Substitutions in a nanobody against sarcosine oxidase subunit gamma

The target was the gamma subunit of sarcosine oxidase from an unclassified Spiribacter, possibly a single domain of it. The site was a patch of loops and strands that mixed nonpolar and charged residues.

Target sequence: MSELTNGRPLTRQGPLDGRVLDGPGVCLTGLPSAAAFNLRADPAADAIDAALKDWLGAPRPLVPNTQSNGARGRILWLGPDEWLVVMPDPADSATETNLRGLLPEEARLCAVGDGLAKVAVEGGAGRWLLAAGCPLDPSSPALGEGGCAQTRLAHASVIIVPESAERLLVYVRRSMARYLWTWLETAVTRLEGH

Starting nanobody: QVQLVESGGGLVQPGGSLRLSCAASGFTISDRYMSWVRQAPGEGFEWVSSIFPEGYKADGDSAKGRFTTSRDDAKNTLYLQMSNLQPEDTGVYYCATFQKVDGIWQFSSWGQGTQVTVSS

Structure prediction before any mutation:
Amino acid sequence: MSELTNGRPLTRQGPLDGRVLDGPGVCLTGLPSAAAFNLRADPAADAIDAALKDWLGAPRPLVPNTQSNGARGRILWLGPDEWLVVMPDPADSATETNLRGLLPEEARLCAVGDGLAKVAVEGGAGRWLLAAGCPLDPSSPALGEGGCAQTRLAHASVIIVPESAERLLVYVRRSMARYLWTWLETAVTRLEGH
Amino acid sequence: QVQLVESGGGLVQPGGSLRLSCAASGFTISDRYMSWVRQAPGEGFEWVSSIFPEGYKADGDSAKGRFTTSRDDAKNTLYLQMSNLQPEDTGVYYCATFQKVDGIWQFSSWGQGTQVTVSS
């Protein structure tokens, strides 16, 4: 059975791919990398929103801590001039080229999906589990329907994206993914003790 | 510690004007991104207008040509001057603040809101 050689790594798997962690009222799943783009632009630049409506089916969310959802992807508010555009995986080079061609010159788009890891948090205890390491109130509108939040979870910067009453996505930098997973293991253990 | 208190709302006829105020305490408004957001009855929130720390202003579609955001750093107060008001401008107007720390936008603070009613 051949493993590694002295050469380059054999696999391009994400650090959390295939991981599962079960706890009382919660299930955590490491998901594959998603196609994602950081978008920097003037919030008043209407032409950007016309292009995104036409292509993705949704404009940028301009109300803080909200998301927009379209047939071809979603857009997360990260800050007053910053968004994360998430699209169906895989985003091939034609998809990225098409998106860049639709946006006005003043918009800045950068592919970031390869640098993000994703965790699905499912179950009714999910929000309370995350509250153990997050300054956000579990009842915050940012964690409710249509919300999103860029925040800290333990020592990692994350983007938390509610998908339903009992499902959240957590995006984390790839470099912090294994740290965050270890923290989540400990946090689930604390739920079990109570 | 961060507080935002909106005032200046009221009943006005179509075509009228109002000036909303947002008194800030616990921080210096010129150091932060400040925003006006509104909510019409039975509807979601809508971004109205914003001012960046360096003084750049950005207006949403509903505000362009009619509303002007400004701030008075000495009074630590944000303003929204509204003109040519129409019934569809009716709603609760909130101010909100955001700060970027270590590259991450921190969770915002919102005021309690002030009611604007435009009715003939």
């Amino acid at each position: 059975m051949s493993e590694l050689t002295n050469g380059r790594p054999l696999t391009r798997q994400g650090p959390l791919d295939g991981r599962v962690l079960d706890g009382p009222g919660v299930c955590l799943t490491g998901l594959p990398s998603a196609a994602a783009f950081n978008l920097r632009a003037d919030p008043a630049a209407d032409a950007i929103d016309a292009a995104l409506k036409d292509w993705l089916g949704a404009p940028r969310p301009l109300v803080p801590n909200t998301q927009s959802n379209g047939a071809r992807g979603r857009i997360l508010w990260l800050g007053p001039d910053e968004w994360l555009v998430v699209m169906p995986d895989p985003a091939d080079s034609a998809t990225e080229t098409n998106l860049r061609g639709l946006l006005p010159e003043e918009a800045r788009l950068c592919a970031v999906g390869d640098g993000l890891a994703k965790v699905a948090v499912e179950g009714g205890a999910g929000r309370w589990l995350l509250a153990a390491g997050c300054p956000l109130d579990p009842s915050s509108p940012a964690l409710g329907e249509g919300g999103c939040a860029q925040t800290r979870l333990a020592h990692a910067s994350v983007i938390i994206v509610p998908e339903s009453a009992e499902r959240l996505l957590v995006y984390v930098r790839r470099s912090m993914a294994r740290y965050l997973w270890t923290w989540l293991e400990t946090a689930v253990t604390r739920l079990e003790g109570h | 510690q961060v507080q935002l208190v909106e005032s200046g709302g009221g009943l006005v006829q179509p075509g009228g004007s109002l000036r909303l105020s947002c008194a800030a305490s616990g921080f210096t408004i010129s150091d932060r991104y400040m925003s006006w957001v509104r909510q019409a009855p039975g509807e979601g929130f809508e971004w109205v207008s914003s001012i960046f720390p360096e003084g750049y202003k950005a207006d949403g579609d509903s505000a362009k040509g009619r509303f002007t955001t400004s701030r008075d750093d000495a009074k630590n107060t944000l303003y929204l001057q509204m003109s040519n008001l129409q019934p569809e401008d009716t709603g609760v107007y909130y101010c909100a603040t955001f700060q970027k720390v270590d590259g991450i936008w921190q969770f915002s603070s919102w005021g309690q809101g002030t009611q604007v009613t435009v009715s003939s």

Numbering ran sequentially along each chain, not by an antibody scheme. The binder's framework met the target around Leu62, Val63 and Pro64, its CDR1 touched Pro80, and its CDR2 reached Asp42. Its CDR3 spread over the target's Trp77 to Glu82, Leu136 and Gln150. Nothing was made or assayed, and all structures and binding effects were computed.

The first candidate, Glu54 to Asp in CDR2, improved predicted binding. Neither acid held a steady target contact, although the binder's Ser108 gained a backbone hydrogen bond to the target's Asn65. Any benefit of the shorter side chain was presumably indirect. This became the running best.

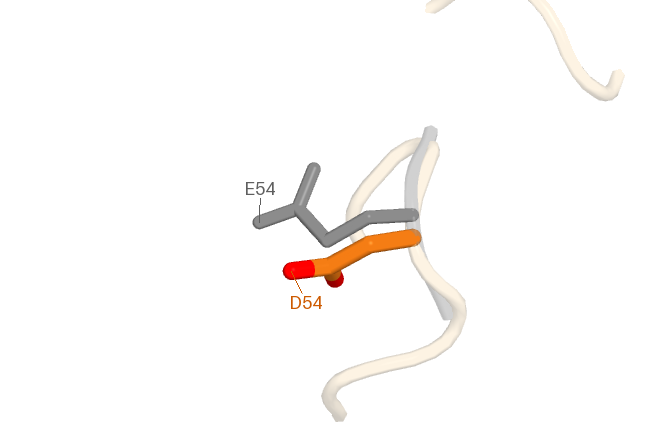
Glu54 to Asp, with no target residue near enough to draw; close-ups show old side chains in gray, new ones in orange and target residues in blue. Only one of the repeated predictions is pictured each time, with dashes for its possible hydrogen bonds; a bond that most other predictions lack is treated as absent in the text.

Ile104 to Ala, in CDR3, ranked worse. Isoleucine had rested against the target's Gln150, which alanine hardly reached. Among other losses, the binder's Lys100 gave up its salt bridge to the target's Glu82. A methyl group was probably too small to brace this part of the loop, and isoleucine stayed.

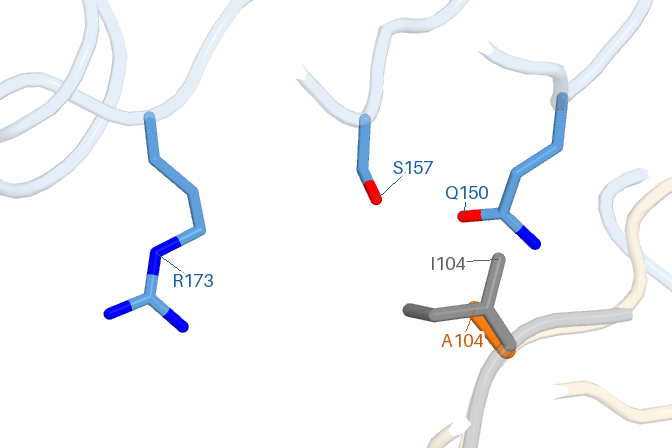
Ile104 to Ala, with the target's Gln150, Ser157 and Arg173.

Lys100 to Leu, also in CDR3, was predicted to impair binding severely. Lysine had paired with the target's Glu82 while lying near the like-charged Arg40, whereas leucine found no lasting partner. The binder's Trp105 also lost its hold on that glutamate. The salt bridge seemed to be worth more than relief from the nearby repulsion.

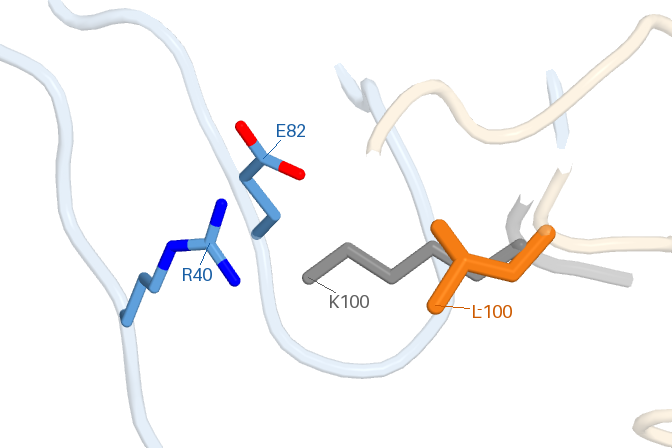
Lys100 to Leu, beside the target's Arg40 and Glu82.

A candidate combining Tyr56 to Leu in CDR2 with Phe107 to Ile and Ser108 to Asp in CDR3 ranked far worse. Tyrosine had hydrogen-bonded to the target's Asp42, phenylalanine had covered its Asn65, Leu136 and Ala142, and serine had hydrogen-bonded to its Asn65. No reliable pose emerged, so the cost could not be divided among the three.

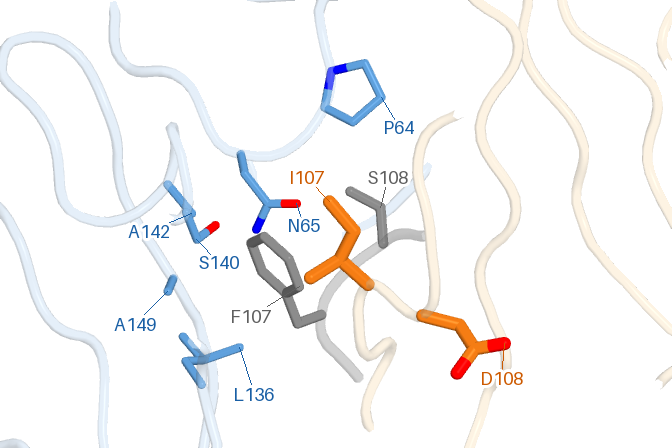
Phe107 to Ile and Ser108 to Asp, near the target's Pro64, Asn65, Leu136 and Ala142.

Phe98 to Tyr, in CDR3, reduced predicted binding. The ring kept its contacts with the target's Pro64 and Trp77 but left Pro80, and the binder's Lys100 and Trp105 lost their polar bonds to the target's Glu82. The added hydroxyl probably fitted poorly among these largely nonpolar neighbors.

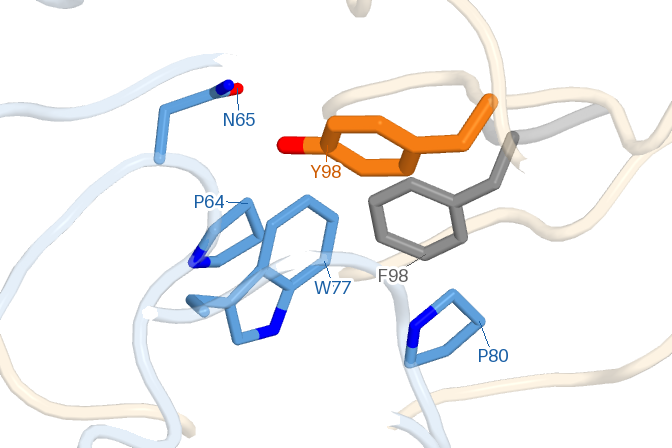
Phe98 to Tyr, among the target's Pro64, Asn65, Trp77 and Pro80.

With Tyr33 to Phe in CDR1, Phe52 to Leu in CDR2 and Trp105 to Ile in CDR3, the design was expected to be a much weaker binder. Position 33 still met the target's Pro80, but position 52 no longer reached Pro43. Tryptophan had lain across the target's Leu78, Gly79 and Pro80 and hydrogen-bonded to Glu82 and Gln150, while isoleucine sat against Thr151 and Arg152 instead. Losing the broad indole was a plausible cause, though it was not isolated.

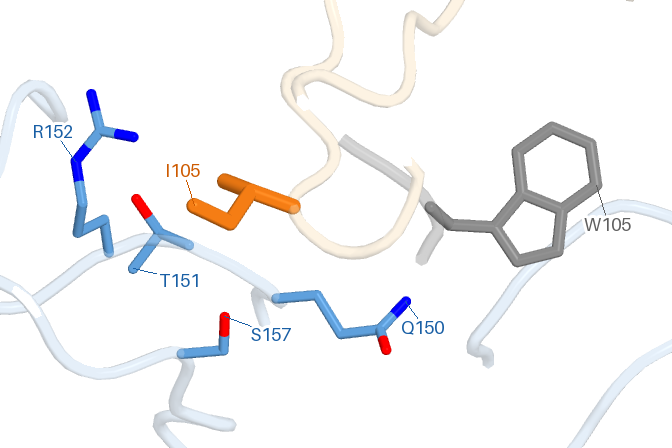
Trp105 to Ile, with the old binder laid onto the new pose, near the target's Gln150, Thr151, Arg152 and Ser157.

Tyr56 to Val on its own was computed to be strongly unfavorable. Tyrosine had both leaned on the target's Asp42 and hydrogen-bonded to it, and valine did neither. The position appeared to need a long side chain with a donor at its tip.

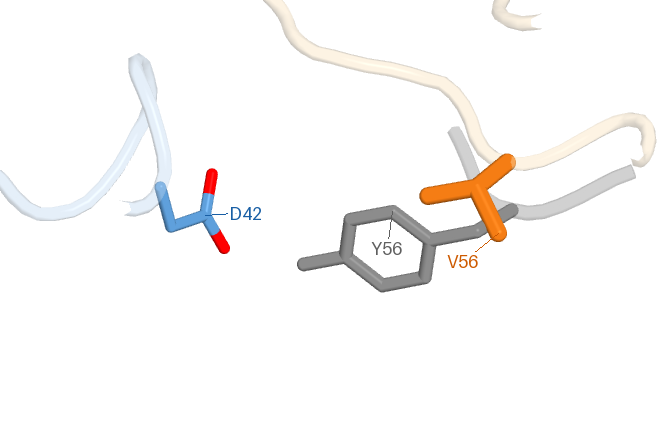
Tyr56 to Val, next to the target's Asp42.

Pairing Ile104 to Ala with Phe107 to Gly reduced predicted binding. Alanine again only grazed the target's Gln150, and glycine left Asn65, Leu136 and Ala142 uncovered. Because the alanine substitution had already ranked worse alone, the share due to glycine was uncertain.

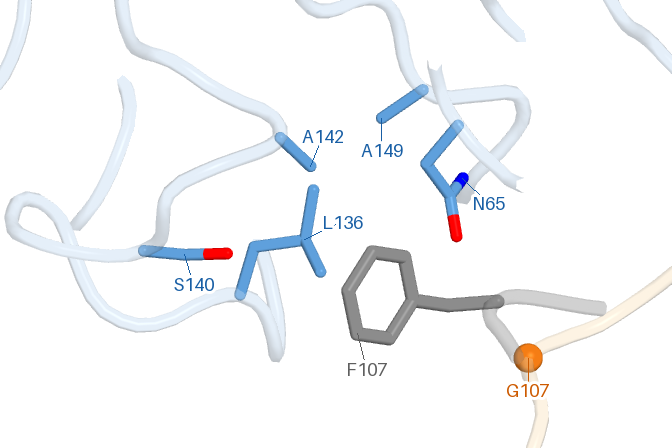
Phe107 to Gly, with the target's Asn65, Leu136, Ser140 and Ala142.

Phe52 to Ser together with Ser108 to Thr ranked worse. The new serine fell short of the target's Pro43. Threonine kept a hydrogen bond to the target's Asn65 and added contact with Pro64, but the backbone bond to Asn65 disappeared. Either substitution could have outweighed the added packing.

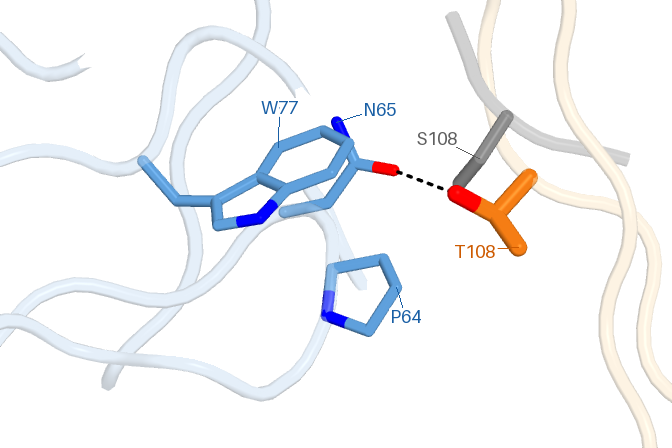
Ser108 to Thr, near the target's Pro64, Asn65 and Trp77.

Predicted binding was sharply reduced by Phe52 to Leu, Ile104 to Phe and Trp105 to Pro. The original residues had met the target at Pro43, Gln150 and the stretch around Pro80, and the candidate could not be placed with confidence. Proline lacks both the indole and a backbone NH, which may have mattered, but its effect was mixed with the others.

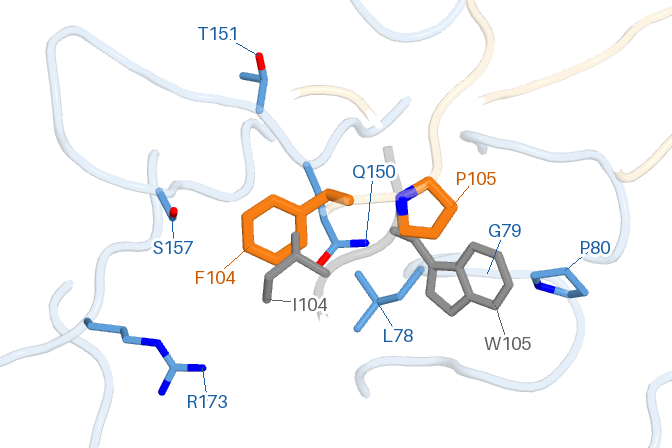
Trp105 to Pro and Ile104 to Phe, with the target's Leu78, Gly79, Pro80 and Gln150.

Tyr56 to Asn with Phe107 to Tyr was computed to be unfavorable. Tyr107 preserved the phenylalanine's packing and added a hydrogen bond to the target's Ser140. Asn56, though polar, lost the target's Asp42, as valine had. This again suggested that reach mattered at position 56. The running best still carried only Asp54.

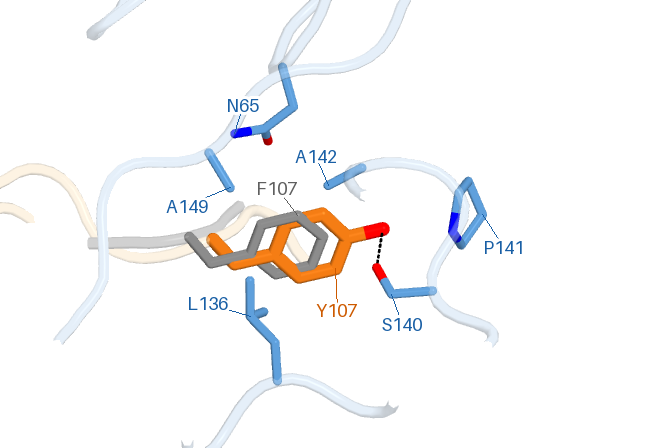
Phe107 to Tyr, with the target's Asn65, Leu136, Ser140 and Ala142.

Phe52 to Tyr, Val101 to Tyr and Phe107 to Leu were together predicted to improve binding. Where Phe52 had packed on the target's Pro43, tyrosine only brushed Asp42, Pro43 and Asp81. Position 101, in CDR3, had no steady contact before or after. Leu107 kept the target's Asn65 and Leu136 but not Ala142, and the binder's Ile104 gained contact with the target's Ser157. These contacts did not clearly explain the gain. All three substitutions entered the running best.

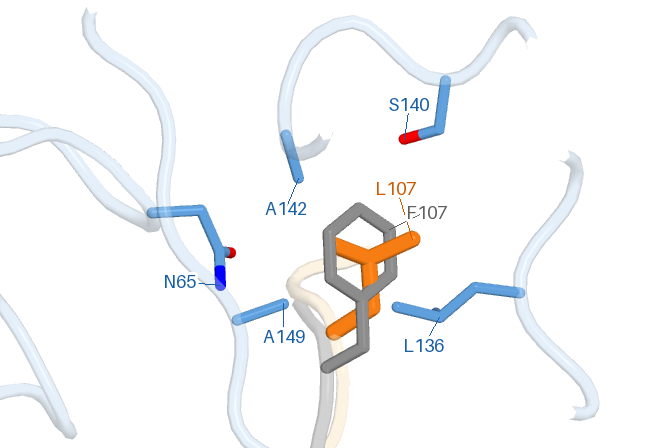
Phe107 to Leu, with the target's Asn65, Leu136, Ser140 and Ala142.

The combination of Tyr33 to Val, Phe98 to Arg and Leu107 to Arg ranked far worse. Tyr33 had been packing on the target's Pro80 and hydrogen-bonding to Asp81, while the other two covered largely nonpolar surface at Trp77 and Leu136. No dependable pose remained. Burying two charges there would probably be costly, but the lost tyrosine could also have been responsible.

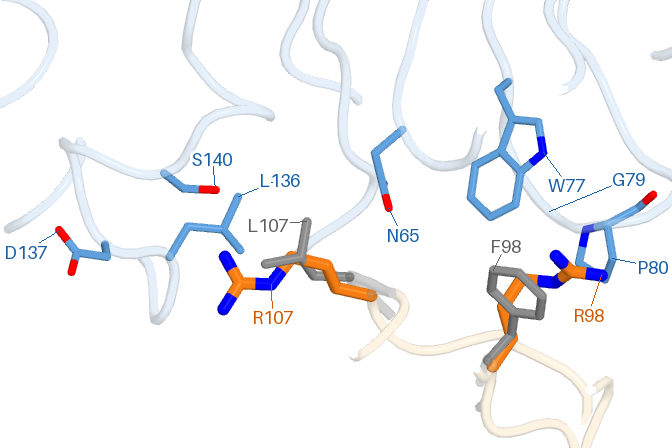
Phe98 to Arg and Leu107 to Arg, laid onto the earlier design's pose, near the target's Asn65, Trp77, Pro80 and Leu136.

Tyr33 to Gln alone was predicted to impair binding greatly, leaving the pose uncertain. Glutamine can form hydrogen bonds, but it offers no flat ring to lay against the target's Pro80. That packing may have been the tyrosine's main contribution.

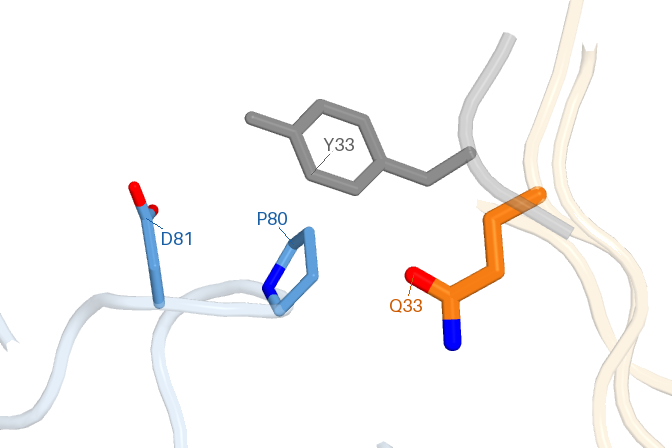
Tyr33 to Gln, beside the target's Pro80 and Asp81.

Phe98 to Met with Ile104 to Leu gave a design expected to be a stronger binder. Methionine retained the target's Pro64, Trp77 and Pro80, and leucine kept Gln150 while trading Ser157 for Thr151. The binder's Tyr33 lost its hydrogen bond to the target's Asp81, so that bond seemed dispensable. Both new side chains remained hydrophobic and may have fitted more comfortably, though neither was tried alone. The pair joined the running best.

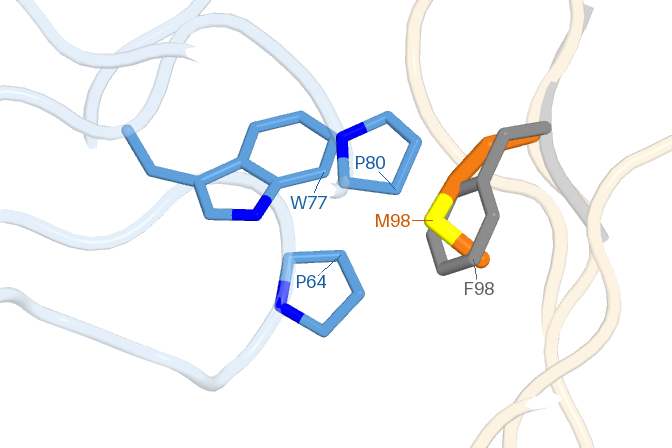
Phe98 to Met, among the target's Pro64, Trp77 and Pro80.

Tyr33 to Val, Asp59 to Met in CDR2 and Asp102 to Pro in CDR3 were computed to be highly unfavorable as a set. They removed the ring on the target's Pro80, a marginal contact with its Ala44 and a salt bridge to its Arg152, and no trustworthy pose was found. The result matched the other candidates lacking a ring at position 33, without singling out that substitution.

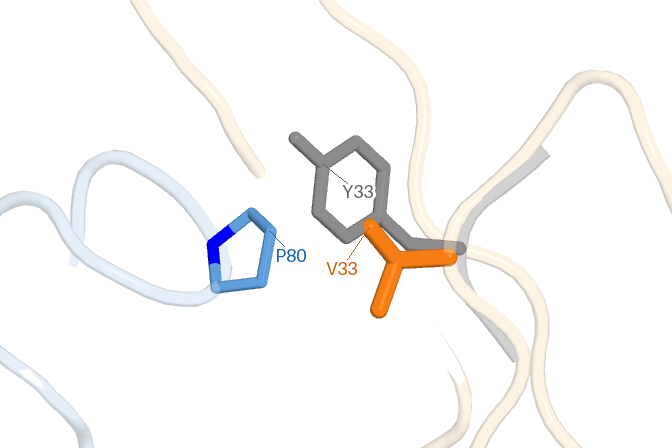
Tyr33 to Val, laid onto the earlier design's pose, beside the target's Pro80.

The best design overall carried Tyr52, Asp54, Met98, Tyr101, Leu104 and Leu107. It ranked far better than the start, and its interface was predicted with confidence.

Final sequence: QVQLVESGGGLVQPGGSLRLSCAASGFTISDRYMSWVRQAPGEGFEWVSSIYPDGYKADGDSAKGRFTTSRDDAKNTLYLQMSNLQPEDTGVYYCATMQKYDGLWQLSSWGQGTQVTVSS

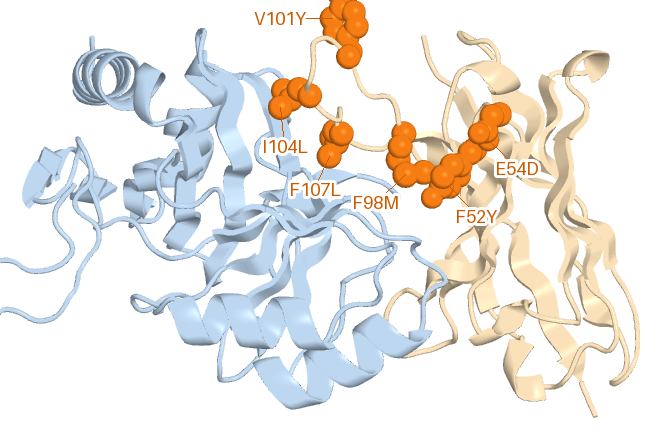
The final complex, with the target in pale blue, the binder in pale orange and side chains that differ from the start as orange spheres.

For this target, the predictions favored three binder residues most clearly, each supported by a single substitution: aromatic Tyr33 on the target's Pro80, long, hydrogen-bonding Tyr56 at its Asp42, and positive Lys100 at its Glu82. They also favored sizable hydrophobic side chains in CDR3, with Met98 on the target's Pro64, Trp77 and Pro80, Leu104 on its Gln150 and Thr151, and Leu107 on its Asn65 and Leu136. The binder's Trp105 looked important across the target's Leu78 to Pro80, although it was only ever replaced in combinations.

In the favored design, the binder's Ser108 also hydrogen-bonded to the target's Asn65, and the binder's Asp102 and Lys64 formed salt bridges with the target's Arg152 and Asp46, respectively. Framework residues Val37, Phe45, Trp47 and Trp110, never varied, supplied nonpolar packing around the target's Leu62 to Pro64. The predictions argued against removing the ring at binder position 33, shortening 56 or 104, neutralizing 100 or adding a hydroxyl at 98 and, less certainly, against placing charges at 98 and 107.